The target is an ester cyclase from Pseudomonadota.

Target sequence: MNKPNVIPYGHPGFLAAYGAVWSSGDGALLASYFSVDARYVESSYNHSYDGREQIARFSRFMHAFSRDVKIEYVSHCGDTKLFALEWVWSGIATGPIRIDGVIYPASNTRYEIPGVAVCRANEDGEITYHRDYYDLLTLMRQLGIAPSQVE

Starting binder: SEKEEYEKKVREEFKVFLKSALENLKNRANEGASKEELKKLYENYIAQFEISFEEVPEELLEEGKKKLEKQLLGFVKKQ

The two are predicted to dock like this:
């Protein structure tokens, strides 16, 4: 296998390696964890990112929004074809973010968001599907953003 | 029309977002971020434009990307 620095699920060190690559902002290395036609789904905005280029782009978005971005995978269950990961996402929101059509300037606040990923992988250990679930209102509250108050 | 008003609103939102992005890049440069770190931040903002402002006309997005690139090159040349 010619995939440098990729540790697939089911091997020792996967949780640390996968979290580290998301935390690094290295889109090329992150993309190598995925199959060519993989789908990444961010459930809070119901956005799909299809293929390695779009998935790498999403990683870069996270690192434009925040510095000190950290993704920690803290538990897991399943098998090499279908598995779930509990995670914690943290950072300092130093960049602006668009939520529901409104631009919020950098809050410059630290946030820490728990969530879950459901993943599928192929016979070569490449991730073909990764879907995140988390509570957007929890993120908004930590950024000092009130839910819409206009009726 | 509602379409024209929505498109105007989205363009204004992008201009505000672009201003904030330019300010953050400047702040990181002033804090002593390396050439490599600034280039990475620039690439991250390009991705954020595409994700957050996919409905903005491509010409406006390209103008914003060029402004951000010009600022990056200015800081890199000073190093």
């Amino acid at each position: 296998m010619n995939k440098p620095n990729v540790i697939p699920y089911g091997h020792p060190g996967f949780l640390a390696a996968y979290g580290a690559v998301w935390s690094s902002g290295d889109g090329a290395l992150l993309a190598s964890y995925f199959s060519v036609d993989a789908r990444y789904v961010e459930s809070s905005y119901n956005h799909s990112y299809d293929g390695r280029e779009q998935i790498a782009r999403f990683s870069r978005f996270m690192h434009a929004f925040s510095r000190d971005v950290k993704i920690e995978y803290v538990s897991h269950c399943g098998d090499t074809k279908l598995f779930a990961l509990e995670w914690v996402w943290s950072g300092i929101a130093t960049g602006p973010i668009r939520i529901d059509g409104v631009i919020y300037p950098a809050s410059n606040t630290r946030y820490e968001i728990p969530g879950v990923a459901v993943c599928r992988a192929n016979e070569d250990g490449e991730i073909t599907y990764h879907r995140d679930y988390y509570d957007l209102l929890t993120l908004m509250r930590q950024l000092g953003i009130a839910p819409s108050q206009v009726e | 029309s509602e379409k024209e008003e929505y498109e105007k609103k989205v363009r204004e939102e992008f201009k505000v977002f672009l201003k904030s992005a330019l300010e953050n890049l400047k702040n990181r440069a002033n804090e002593g971020a390396s050439k490599e770190e600034l280039k990475k931040l620039y690439e991250n903002y390009i991705a954020q434009f595409e994700i957050s402002f996919e409905e903005v006309p491509e010409e406006l997005l390209e103008e914003g990307k060029k402004k951000l690139e010009k600022q990056l090159l200015g800081f890199v040349k000073k190093q």

All structures and binding changes below are computational predictions, not measurements.

## Step 1

The V16->S/Y45->W variant's engagement with the target likely fades relative to the starting design, our reference until something improves on it. Binder V16, on helix 1, ordinarily rests against target I103, and Y45, on helix 2, against target A64 and P96. The variant cannot be placed reliably; serine may offer too little nonpolar surface, or tryptophan too much bulk.

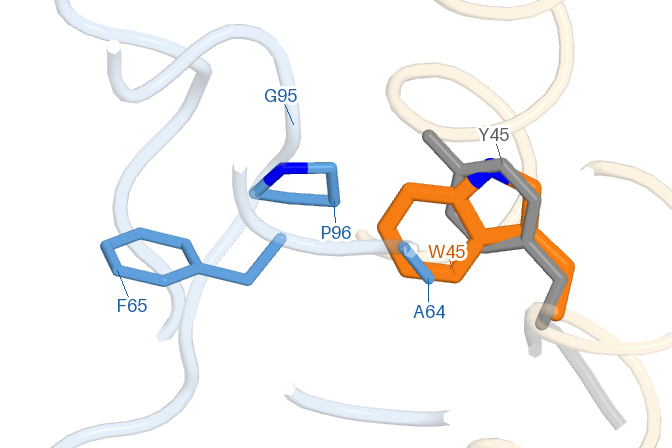
Y45->W near target A64 and P96, with the old side chain gray, the new one orange and target residues blue. Only one of the repeated predictions is pictured each time, with dashes for its possible hydrogen bonds; only those that persist from model to model count as bonds in the text.

## Step 2

E50->D/F53->V/E55->R is likely very detrimental to binding. In the reference, binder E50 and E55 form salt bridges with target R57 and R98, respectively, while F53 lies against R98 and I103. No convincing complex emerges, perhaps because shorter side chains lose reach and the new arginine faces a like charge.

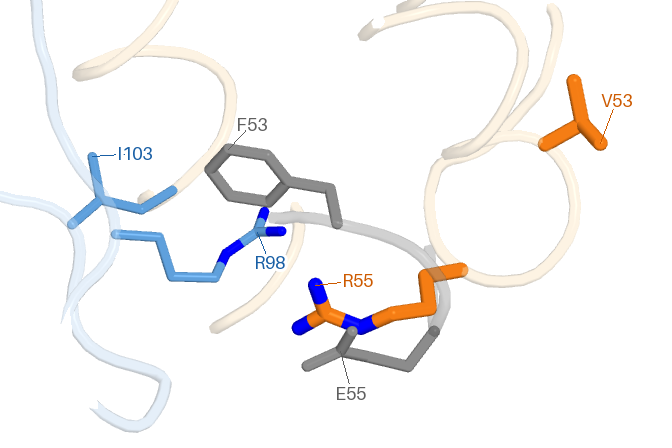
E55->R and F53->V beside target R98 and I103.

## Step 3

With K3->E/Y45->F/S52->Y, predicted binding goes up sharply. Binder Y52, late in helix 2, keeps serine's backbone hydrogen bond to target R98, adds bonding to that residue's backbone, and fits against F61, I97 and R98. F45 retains target A64 but leaves P96, and E3 makes no lasting contact. Binder E31 also gains a salt bridge to target R67. We cannot apportion the credit, but all three replacements enter the new reference.

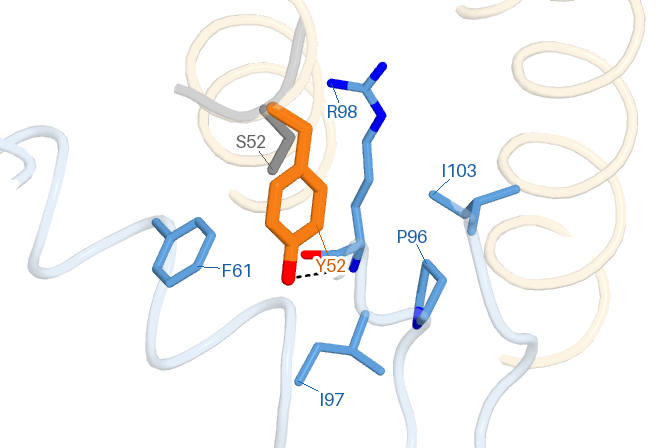
S52->Y among target F61, I97 and R98.

## Step 4

As a result of A47->L/E54->K/E55->L, predicted affinity decreases steeply. Binder A47 normally sits against target R60, while in the loop after helix 2, E54 hydrogen-bonds to target H47 and E55 pairs with R98. The variant's position is uncertain, but stripping acids from beside an arginine-rich surface is a plausible cause.

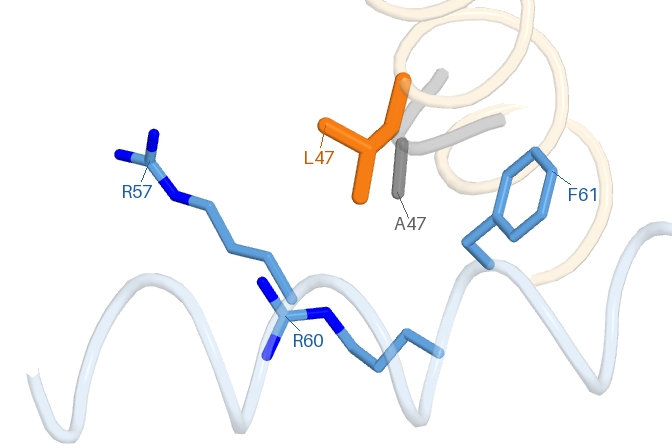
A47->L near target R57, R60 and F61.

## Step 5

The E13->L/L41->Y/Y52->M variant's engagement likely fades badly, and no dependable arrangement is found. Leucine cannot reproduce binder E13's salt bridge to target R98, and methionine lacks the ring that Y52 lays against target F61 and I97. Binder L41 only grazes target H63, so tyrosine's effect there is hard to judge.

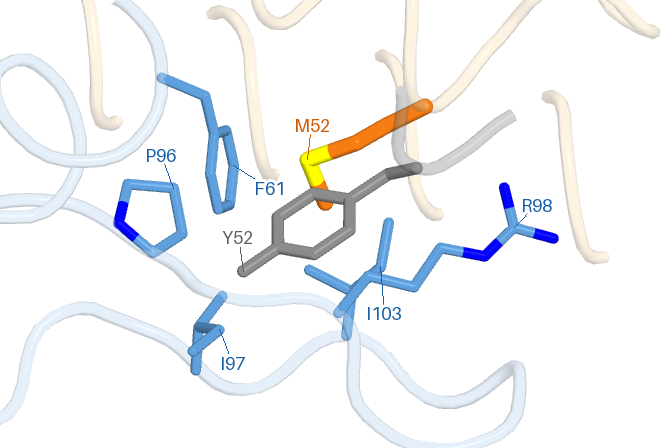
Y52->M near target F61, I97 and R98.

## Step 6

F45->Y/Y52->S is likely to harm binding greatly, leaving no trustworthy complex. It restores the binder's original residues facing target A64 and R98, so only K3->E remains. That surface replacement alone therefore seems insufficient to explain step 3, though these paired reversions cannot distinguish position 45 from 52.

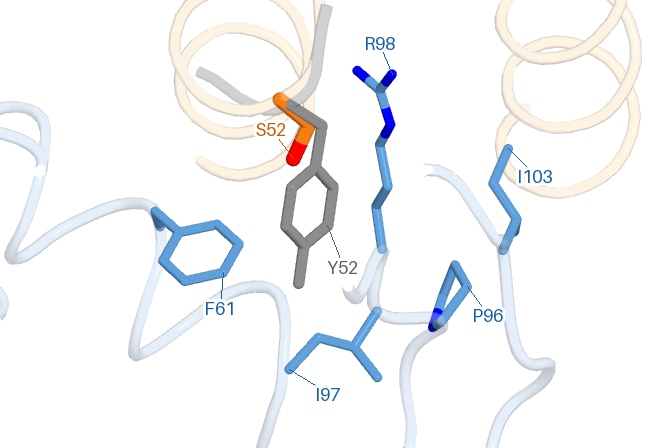
Y52->S near target F61, I97 and R98.

## Step 7

For F17->W/E31->K, computed binding goes down. On binder helix 1, W17 keeps phenylalanine's contact with target P96 and also reaches I103, but K31 loses the salt bridge to target R67. Binder E55 and F53 also release R98. The lost charge pairs may outweigh the extra packing.

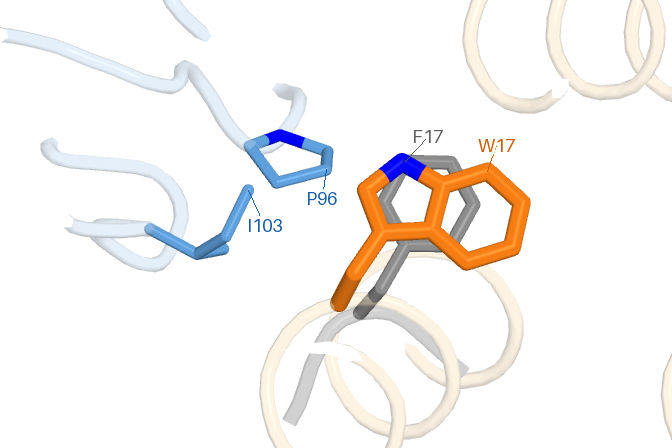
F17->W against target P96 and I103.

## Step 8

After E13->Y/E55->R, expected affinity falls substantially. Both binder glutamates had paired with target R98; now Y13 lies on target V102 and I103, and R55 finds no stable partner. Binder E50's bridge to target R57 goes too. Nonpolar contact appears a poor substitute for these charge pairs.

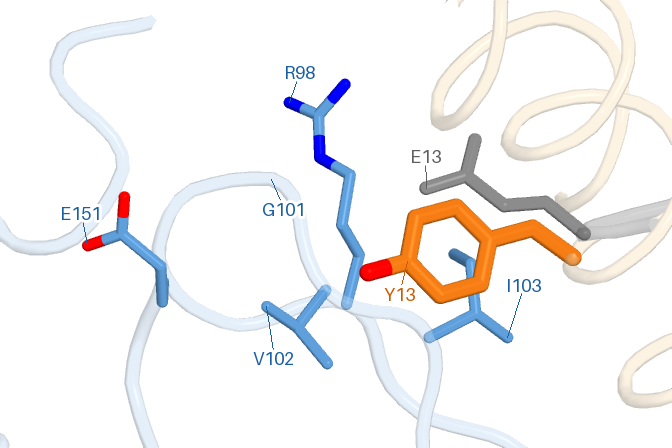
E13->Y near target R98, V102 and I103.

## Step 9

Engagement of the E13->M/I51->F/Y52->F variant likely weakens greatly. Binder M13 trades the target R98 salt bridge for contact with I103. F51 keeps target Y49 and F61 but exchanges R57 for H47. F52 preserves tyrosine's packing and adds I103, yet no longer bonds to R98's backbone. Again, lost polar interactions may be responsible.

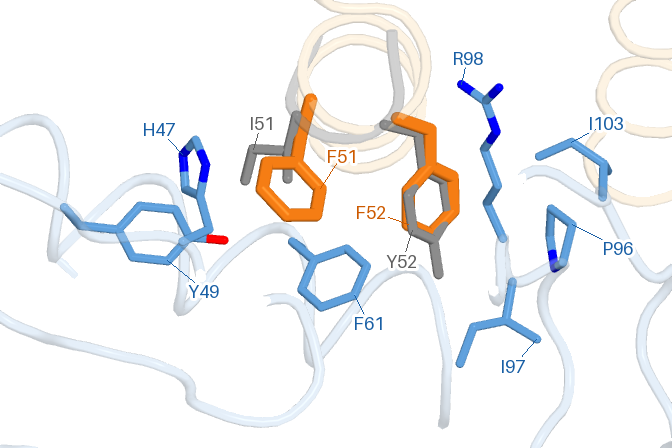
Y52->F and I51->F near target H47, Y49, F61 and R98.

## Step 10

F17->I/L41->I/E54->D is likely detrimental to binding. Binder I17 still meets target P96 and adds I103, but I41 withdraws from target H63, and the shorter D54 loses its hydrogen bond to target H47. Binder N24 also stops bonding to target T94's backbone, suggesting that even conservative replacements can shift the fit.

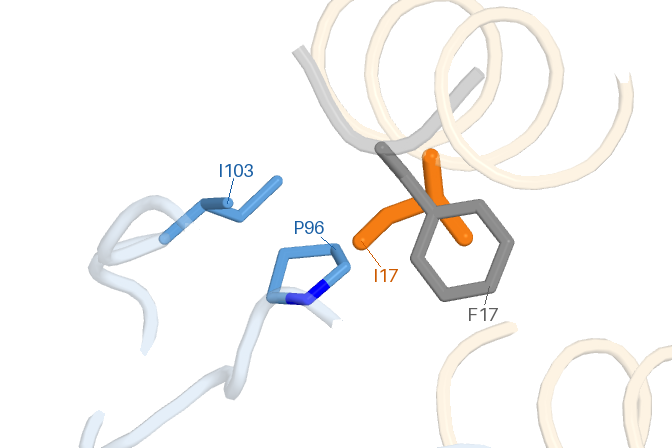
F17->I beside target P96 and I103.

## Step 11

With S20->L/N24->Y, modelled binding drops a long way. These helix 1 residues ordinarily grip a target loop region: S20 nestles against P96 and P105 and bonds to A106's backbone, while N24 hydrogen-bonds to T94. The variant has no clear placement; larger side chains may disrupt this close polar fit.

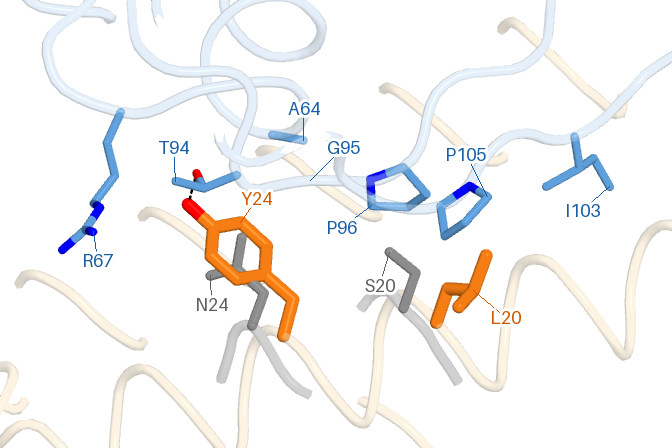
S20->L and N24->Y near target T94, P96 and P105.

## Step 12

N24->Q/E31->Y/Q48->W brings a large decrease in predicted affinity, without a credible complex. Binder Q24 lengthens the amide that bonded to target T94, and Y31 removes the charge facing R67. On helix 2, Q48 had fitted against target F61, A64 and P96 while bonding to P96's backbone, a geometry tryptophan probably cannot copy.

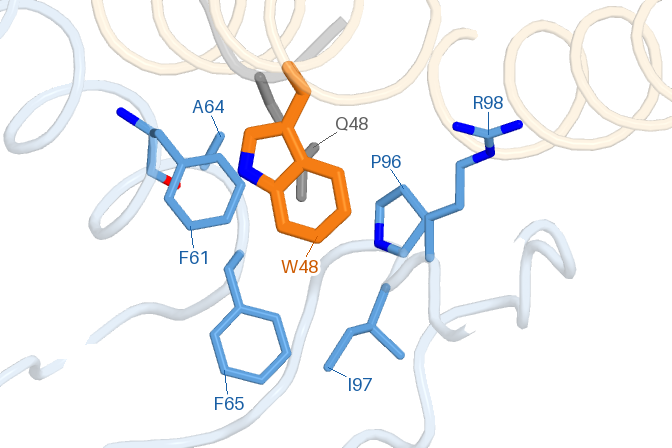
Q48->W laid onto the reference pose, near target F61, A64 and P96.

## Step 13

The E13->Q/A47->E/E55->D variant's engagement likely fades. Binder E47 gains a salt bridge to target R60, and Q13 bonds to the backbone of target I103. However, neither Q13 nor the shorter D55 maintains a bridge to R98, and binder N44 and Q48 leave target A64. Pairing with R60 apparently cannot compensate.

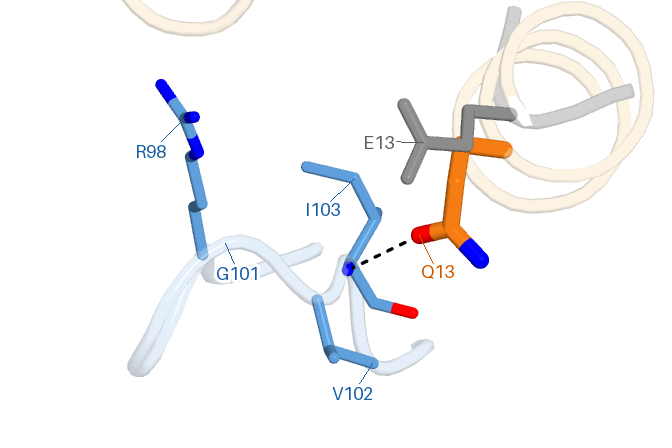
E13->Q near target R98 and I103.

## Step 14

E13->A/A47->D is likely strongly unfavorable for binding. Binder D47 forms salt bridges with target R57 and R60, while A13 merely touches I103, abandoning R98. Binder Q48 and Y52 lose their bonds to the backbones of target P96 and R98. As in step 13, an acid at 47 does not rescue a design lacking E13.

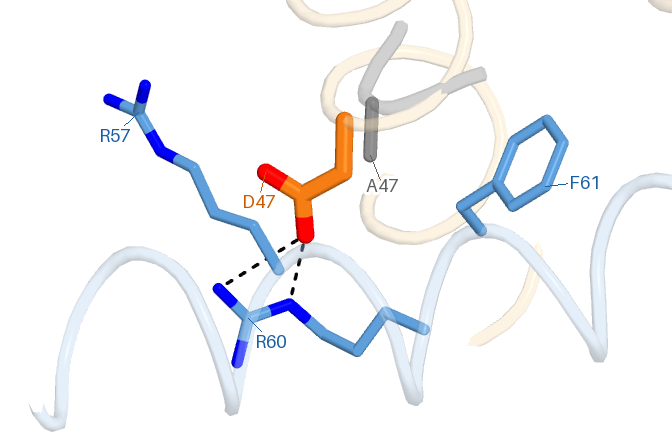
A47->D beside target R57 and R60.

## Step 15

For E13->A/N24->D/F45->Y, predicted binding goes down markedly, and the binder's position is unresolved. Alanine removes an acid from target R98, aspartate cannot donate asparagine's hydrogen bonds to target T94, and tyrosine returns a hydroxyl beside target A64. Any of these could contribute.

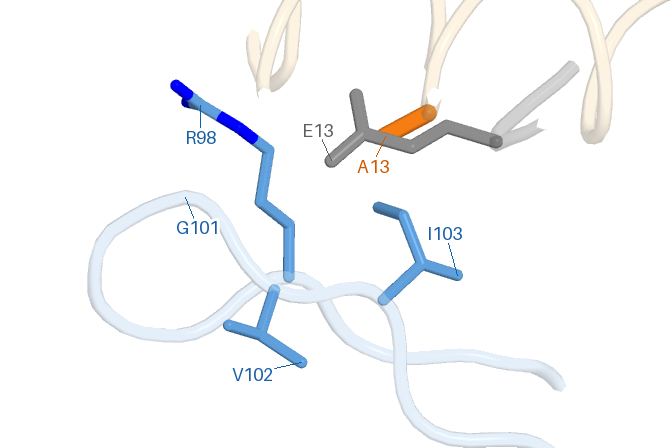
E13->A near target R98 and I103.

## Step 16

As a result of S20->D/N24->S/Y52->K, expected affinity decreases heavily. No reliable complex forms, so the reasons are inferred: binder D20 puts charge against target P96 and P105, S24 may fall short of T94, and K52 replaces a ring with a positive charge beside R98.

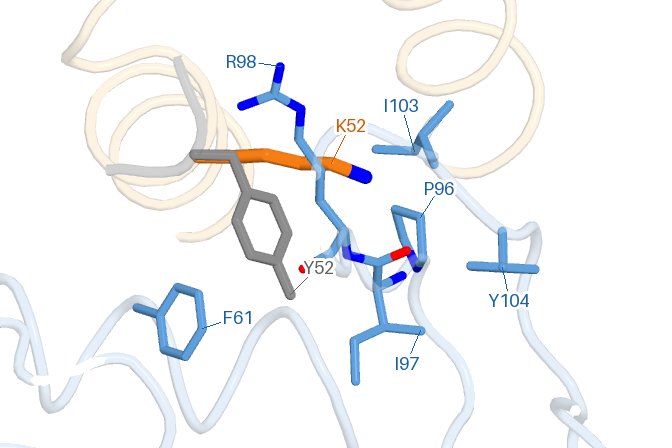
Y52->K laid onto the reference pose, near target F61, I97 and R98.

## Step 17

The L18->A/Y52->S variant's engagement likely intensifies, making it the new reference. Binder S52 gives up target F61 and I97 but still touches R98 and bonds to it through its own backbone. Position 18, on helix 1, has no persistent target contact before or after, so the contacts do not explain the gain.

Evidently Y52's ring is dispensable here. Step 6 also had S52, but with Y45 and L18, which points toward F45, A18 or both.

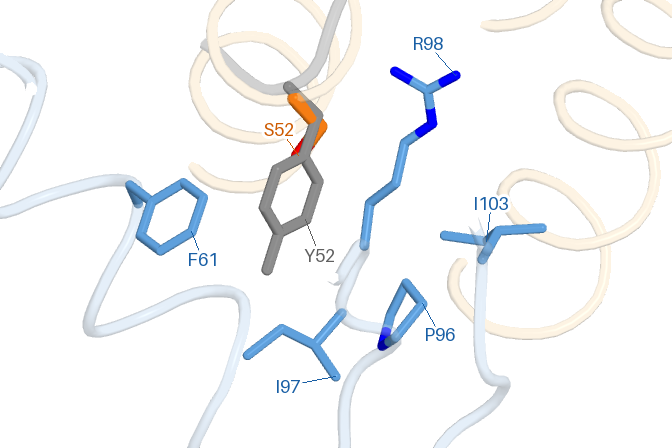
Y52->S near target F61, I97 and R98.

## Step 18

E13->Q/K40->A/Q48->K is likely far worse for binding than the new reference, and yields no secure placement. It neutralizes binder E13 opposite target R98 and removes K40's hydrogen bond to target G25's backbone. It also puts charge where Q48 met target F61 and A64 and bonded to P96.

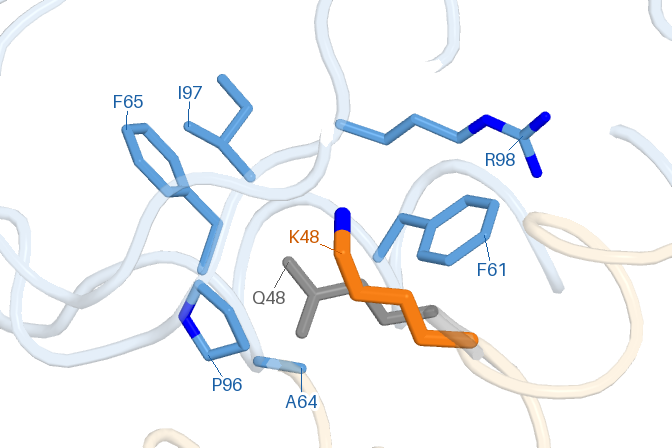
Q48->K near target F61, A64 and P96.

## What the predictions favor

The best design comes from step 17 and carries K3->E/L18->A/Y45->F. Its modelled interface is confident, and its predicted binding is far better than the starting design's.

Final binder: SEEEEYEKKVREEFKVFAKSALENLKNRANEGASKEELKKLYENFIAQFEISFEEVPEELLEEGKKKLEKQLLGFVKKQ

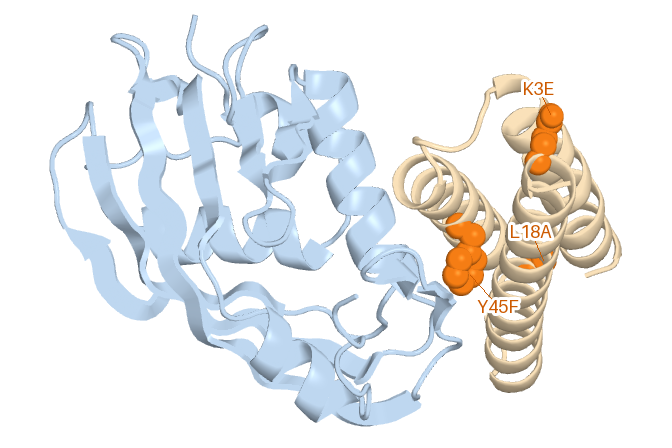
The final complex, with the target pale blue, the binder pale orange and side chains differing from the start as orange spheres.

The predictions favor binder glutamates at 13 and 55 for target R98, and at 31 for R67. Every variant replacing one fares worse, although always alongside other changes.

Nonpolar side chains carry the packing: binder V16 and F17 cover the target's P96, I103 and P105 patch, F45 meets A64, I51 lies against Y49, R57 and F61, and F53 rests on R98. Phenylalanine at 45 is common to both improvements, though never tested alone.

Hydrogen bonds appear to need well-matched polar residues: binder S20 for target A106, N24 for T94, K40 for G25 and Q48 for P96. Position 52 bonds to R98 through its backbone, and serine suffices in the final design.

The predictions discourage added bulk or charge at binder positions 20, 24 and 48, positive charges facing the target's arginines, and giving up the R98 salt bridges for extra packing or new pairs elsewhere.